Designing a minibinder against an RNA 2',3'-cyclic phosphodiesterase

This site on the RNA 2',3'-cyclic phosphodiesterase from an unclassified Thalassotalea mixes aromatic rings, hydrogen-bonding groups and charged side chains. A binder has to cover the greasy surfaces without stranding polar groups away from water. No experiments informed this work: all structures and binding effects were computational predictions.

Target sequence: MRLFFALSPSQDKKQQIEQWRQQHITSLGRPVPSANYHVTLAFIGQVTPSQLPSLIALANNIDNPPIHMTLNTLQCWPKPKVLFLGCQHSDTPIYQLAEQLQQGCRQLGFDIIERQYVPHLTLCRNTAHLPDVDDTIIKTLNLSLSFFDFCLYQSVSSNQGVRYDVLHRWPLTAQQTQ

Starting 76-residue binder: MINLDKLKLDYPIDADYEVDEKLVEELKEVVRKKYPDVKEEKIDFEKLAMYAFLLGLPGLSIYALIDVFVERAKKQ

A script chose the mutations, all in the binder. Each design was compared with the parent sequence, meaning the best one so far.

Design 1. Y11V/D14Y/D44Q changed two residues in the binder's long N-terminal loop and one just before helix 2. Y11 had packed on target W77, K79 and P80, D14 had hydrogen-bonded to target H38, T40 and H120, and D44 to the backbone of target Q46. The variant was predicted to bind far more weakly than the parent sequence. No reliable pose emerged, so lost ring packing and crowding at position 14 were only possible explanations.

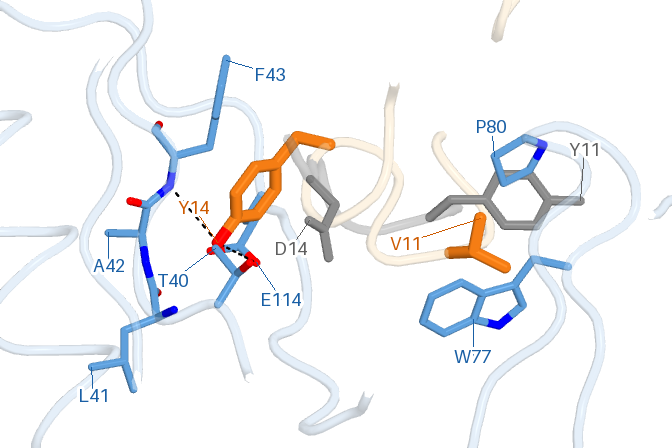
D14Y and Y11V near target T40, F43, W77 and P80, with old side chains gray, new ones orange and target residues blue. Each close-up shows one of several predicted models, with close polar atoms joined by dashes; only those that persist from model to model count as bonds in the text.

Design 2. A15P/F53T replaced a loop alanine nestled against target F4, F43 and Y164, and a helix 2 ring lying on target K79. With these mutations, modelled binding stayed about the same. P15 added packing on target H38 and T40, while T53 only grazed K79. Compact proline apparently fitted the pocket.

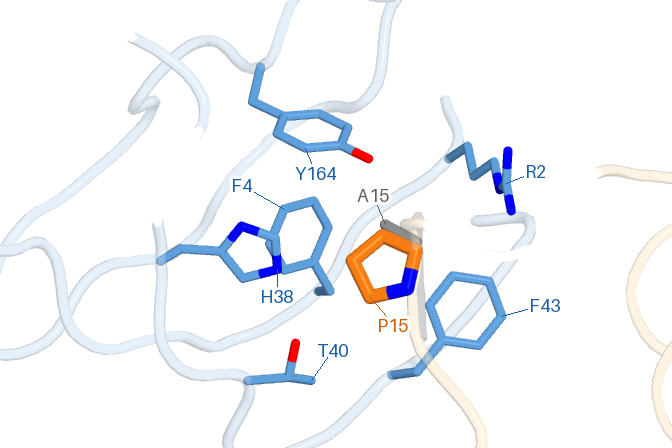
A15P among target F4, H38, T40, F43 and Y164.

Design 3. A15M/L54Q altered the same alanine and a helix 2 leucine that rested on target P80. When they were applied, predicted binding fell sharply. M15 retained only target F43, Q54 made little contact, and binder D14 lost its bonds to target H38 and T40. Methionine may have been too long, or glutamine too polar for the proline surface.

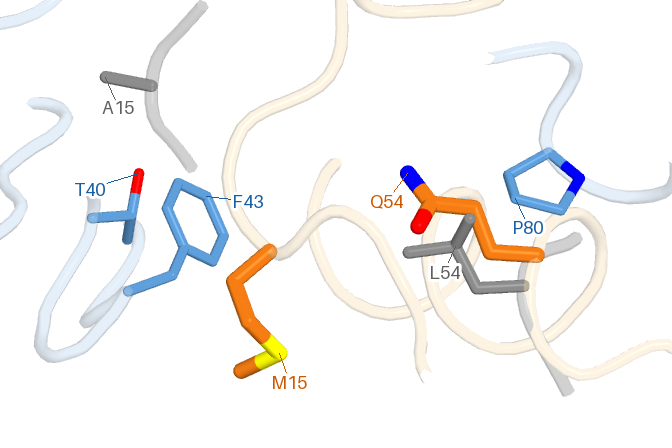
A15M and L54Q near target T40, F43 and P80, with the old binder laid onto the new pose.

Design 4. D14G/A15P/Y17F changed the hydrogen-bonding aspartate, the pocket alanine and a loop tyrosine that packed on target P80 and V82. Against the parent sequence, the predicted advantage went to the variant, and all three mutations were carried forward. G14 gave up the aspartate's bonds, and F17 kept P80. P15 packed on target F4, H38, F43 and Y164, its backbone bonding to target R2 and Y164. Removing a charge that was costly to bury may have helped the loop settle, though no mutation was tested alone.

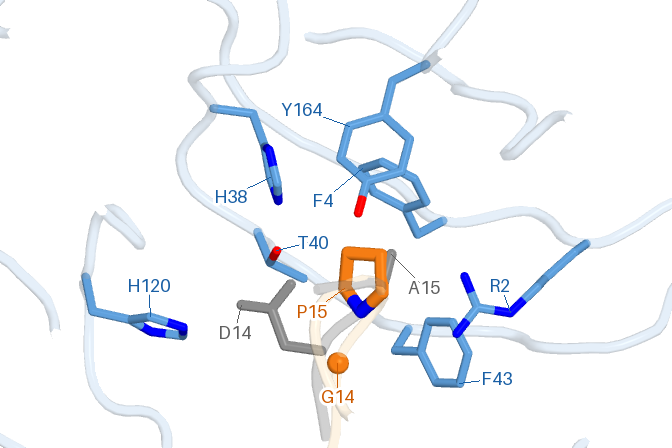
A15P and D14G beside target R2, F4, H38, F43, H120 and Y164.

Design 5. P15Q/E46Q replaced that proline and a helix 2 glutamate that formed a salt bridge with target R2. The variant was expected to bind more weakly than the parent sequence. Q15 hydrogen-bonded to target H38 and T40, but the backbone bonds at this position disappeared, as did the salt bridge. The new bonds probably could not repay those losses.

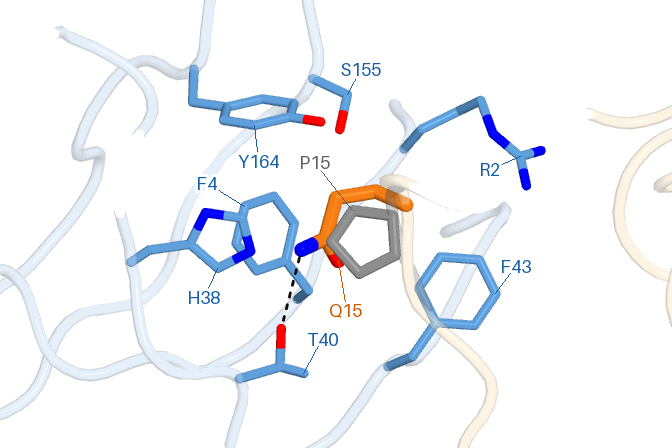
P15Q among target R2, F4, H38, T40, F43 and Y164.

Design 6. L54F/R72H changed the leucine on target K79 and P80, and a helix 3 arginine that paired with target D111 and touched target G109 and F110. Introducing them left computed binding roughly unchanged. F54 still covered K79 and P80, and H72 hydrogen-bonded to D111. Each replacement seemed to do enough of the old job.

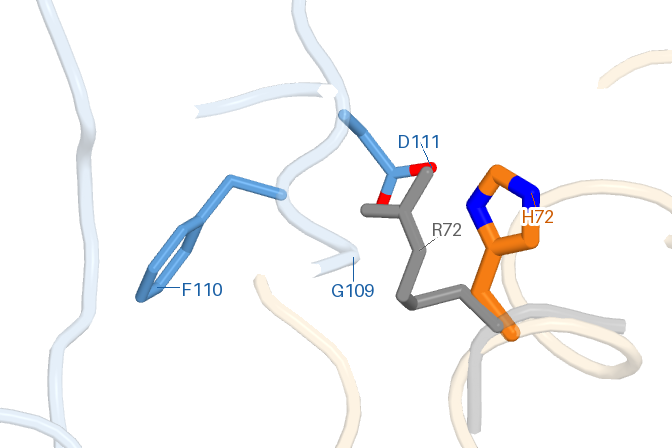
R72H beside target G109, F110 and D111.

Design 7. Y11F/Y51K altered the tyrosine lying along target W77 to P80, and a helix 2 tyrosine that packed on and hydrogen-bonded to target I113 and E114. With this pair, predicted binding went down. F11 kept most of its packing but lost target P78. K51 gained a salt bridge with target D111 and still touched I113, but lost the tyrosine's hydrogen bonds. An exposed ion pair may have been a poor substitute, although the missing hydroxyl at position 11 could also have mattered.

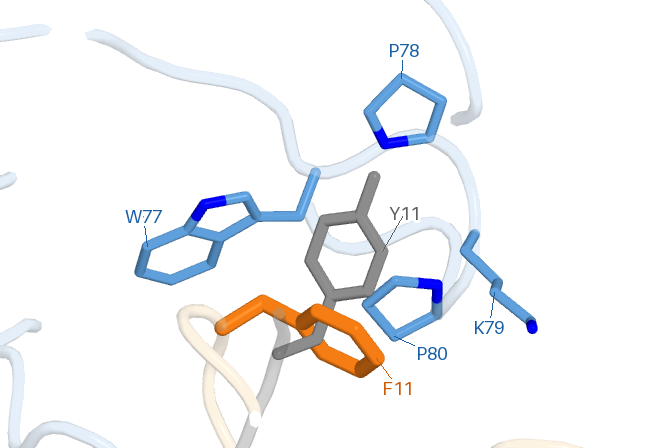
Y11F against target W77, P78, K79 and P80.

Design 8. L4P/L54I replaced a loop leucine touching target I113 and the leucine on target K79 and P80. The modelled comparison with the parent sequence was a tie. P4 scarcely reached I113, and I54 kept only P80. Position 4 appeared peripheral, while another hydrophobic side chain seemed sufficient at 54.

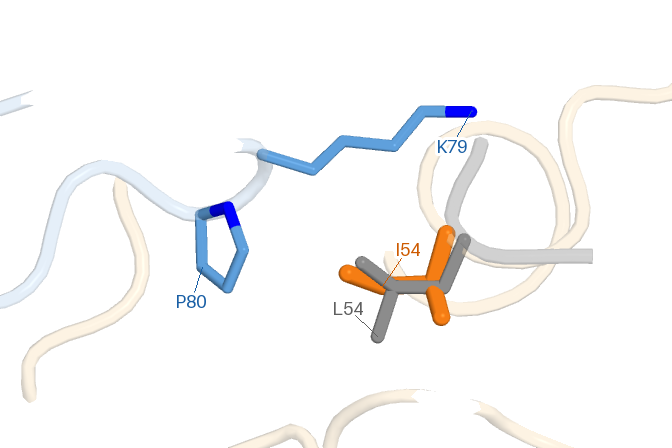
L54I beside target K79 and P80.

Design 9. P12F/P15Y/D16H changed a proline on target W77, the pocket proline, and an aspartate that hydrogen-bonded to target T122 and Y164 and lay against target R125. The variant was predicted to bind much more weakly than the parent sequence. Its pose was too uncertain to read contacts from. Larger rings may have overfilled the site, and D16H also removed a negative charge beside an arginine.

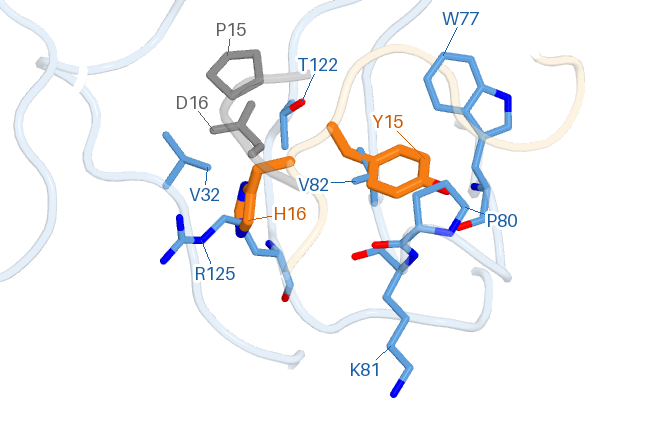
P15Y and D16H near target V82, T122 and R125, with the variant laid onto the earlier design's pose.

Design 10. L4V/K47Q altered the leucine on target I113 and a helix 2 lysine that bonded to the backbones of target I44 and D111. Once they were introduced, expected binding remained about level. V4 made only glancing contact, and Q47 kept the bond to I44. A neutral hydrogen-bond donor was apparently adequate there.

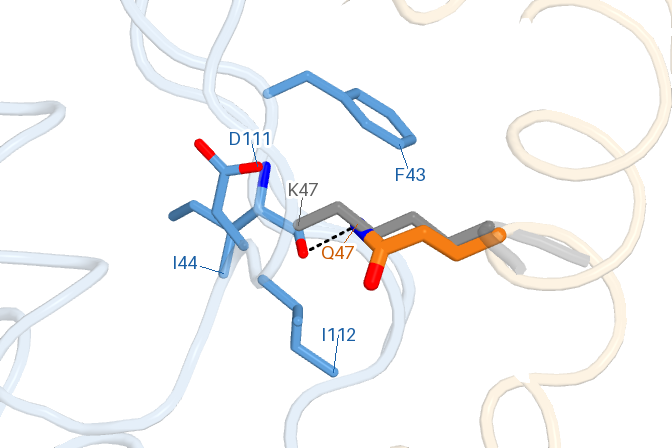
K47Q near target F43, I44, D111 and I112.

Design 11. E18F/F53Q/R72I replaced a loop glutamate paired with target R30 and R125, the ring on target K79, and the arginine paired with target D111. Applying them left predicted binding flat. F18 packed on target R30, K81 and N126 and made a backbone bond to target P80. I72 rested on D111, and Q53 hardly met K79. New packing may have offset the lost salt bridges.

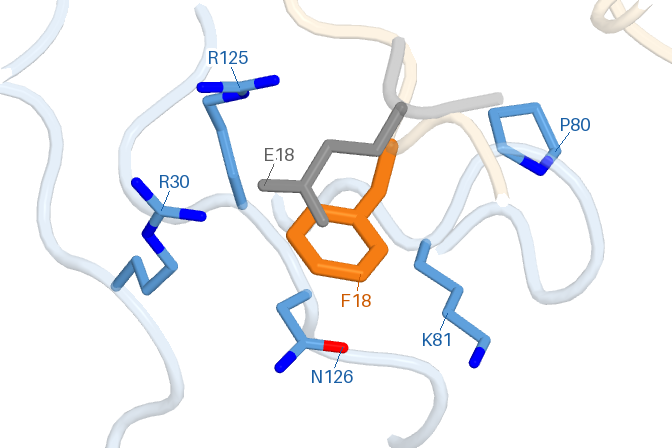
E18F among target R30, P80, K81, R125 and N126.

Design 12. I2F/L9Y/F69I changed a residue with no lasting target contact, a loop leucine on target E114, and a helix 3 ring on target D111. Here the computed advantage lay with the parent sequence. F2 remained uninvolved, Y9 engaged target I113 and R115, and I69 still touched D111. These contacts did not explain the decline.

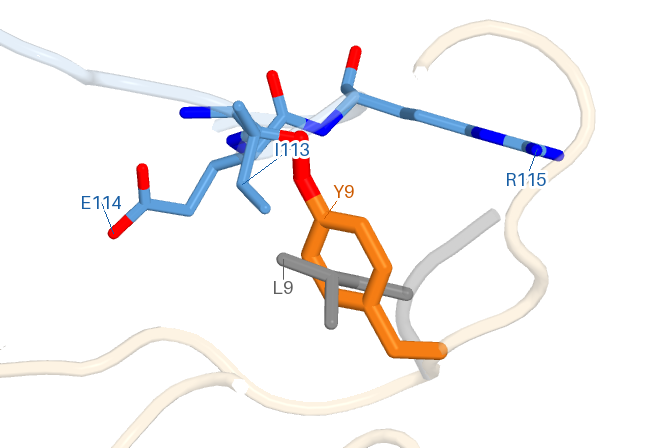
L9Y beside target I113, E114 and R115.

Design 13. I13T/R72K altered a loop isoleucine that packed on target F43 and made a backbone bond to target E114, and the arginine at target D111. The variant was expected to bind on par with the parent sequence. T13 kept its contacts and added a side-chain bond to E114, while K72 preserved the salt bridge. Retaining branching and charge probably made these swaps easy.

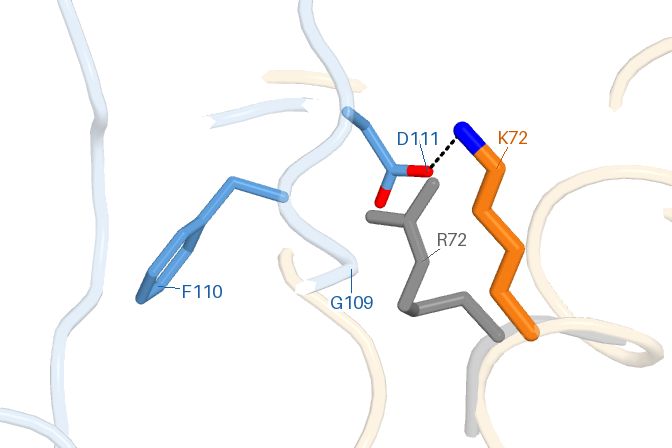
R72K beside target G109, F110 and D111.

Design 14. F53T/P58G replaced the ring on target K79 and a proline, in the loop after helix 2, that made no stable target contact. With them, predicted binding improved, and both were carried forward. T53 only brushed K79 and G58 stayed off the target, so the contacts offered no clear reason. Since F53T had been part of a tie in design 2, a more relaxed turn at G58 was a plausible but unproven cause.

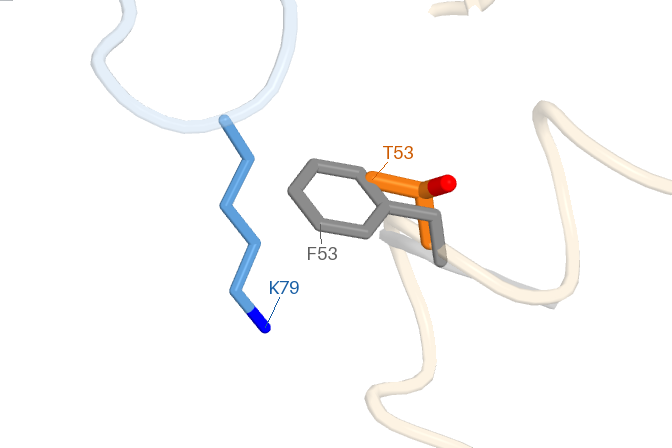
F53T beside target K79.

Design 15. A52V/K74R changed residues in helices 2 and 3, neither in steady contact with the target. When they were applied, modelled binding held level. Both replacements also stayed out of the interface, which likely explained the indifference.

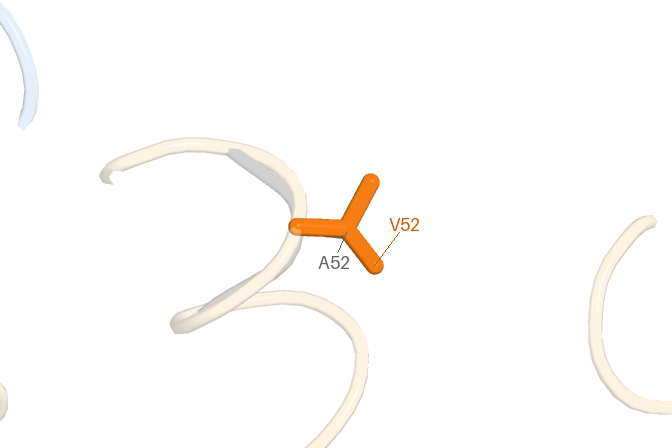
A52V, with no target residue close enough to be drawn.

The best sequence was design 14, carrying D14G/A15P/Y17F/F53T/P58G. It was predicted to bind better than the start, with a confidently modelled interface.

Its sequence: MINLDKLKLDYPIGPDFEVDEKLVEELKEVVRKKYPDVKEEKIDFEKLAMYATLLGLGGLSIYALIDVFVERAKKQ

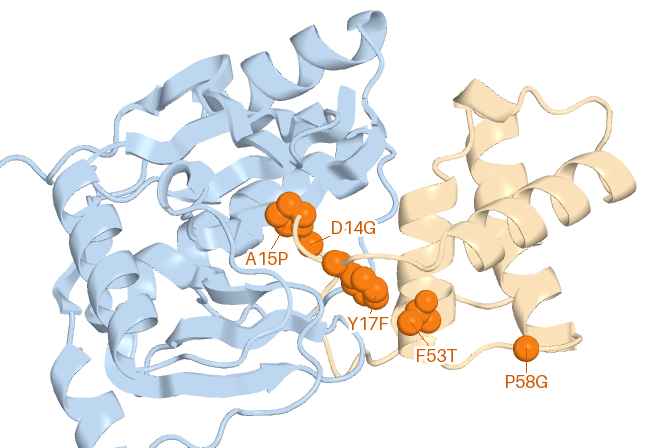
The whole final complex, with the target pale blue, the binder pale orange and side chains that differ from the start as orange spheres.

For this target, the predictions favored a closely fitting binder loop. That meant a compact residue at 15 against target F4, F43 and Y164, best of all proline alongside G14 and F17, with Y11 along target W77 to P80 and D16 bonded to target T122 and Y164. From helix 2, they favored an acid at 46 facing target R2, tyrosine at 51 on target I113, and a hydrophobic residue at 54 on target P80. Binder positions 4, 18, 47, 53 and 72 tolerated varied chemistry. The changes to avoid were bulky rings at 12, 14 or 15, long side chains at 15, and trading the packing residues at 51 or 54 for lysine or glutamine, although each was seen only in combination with other mutations.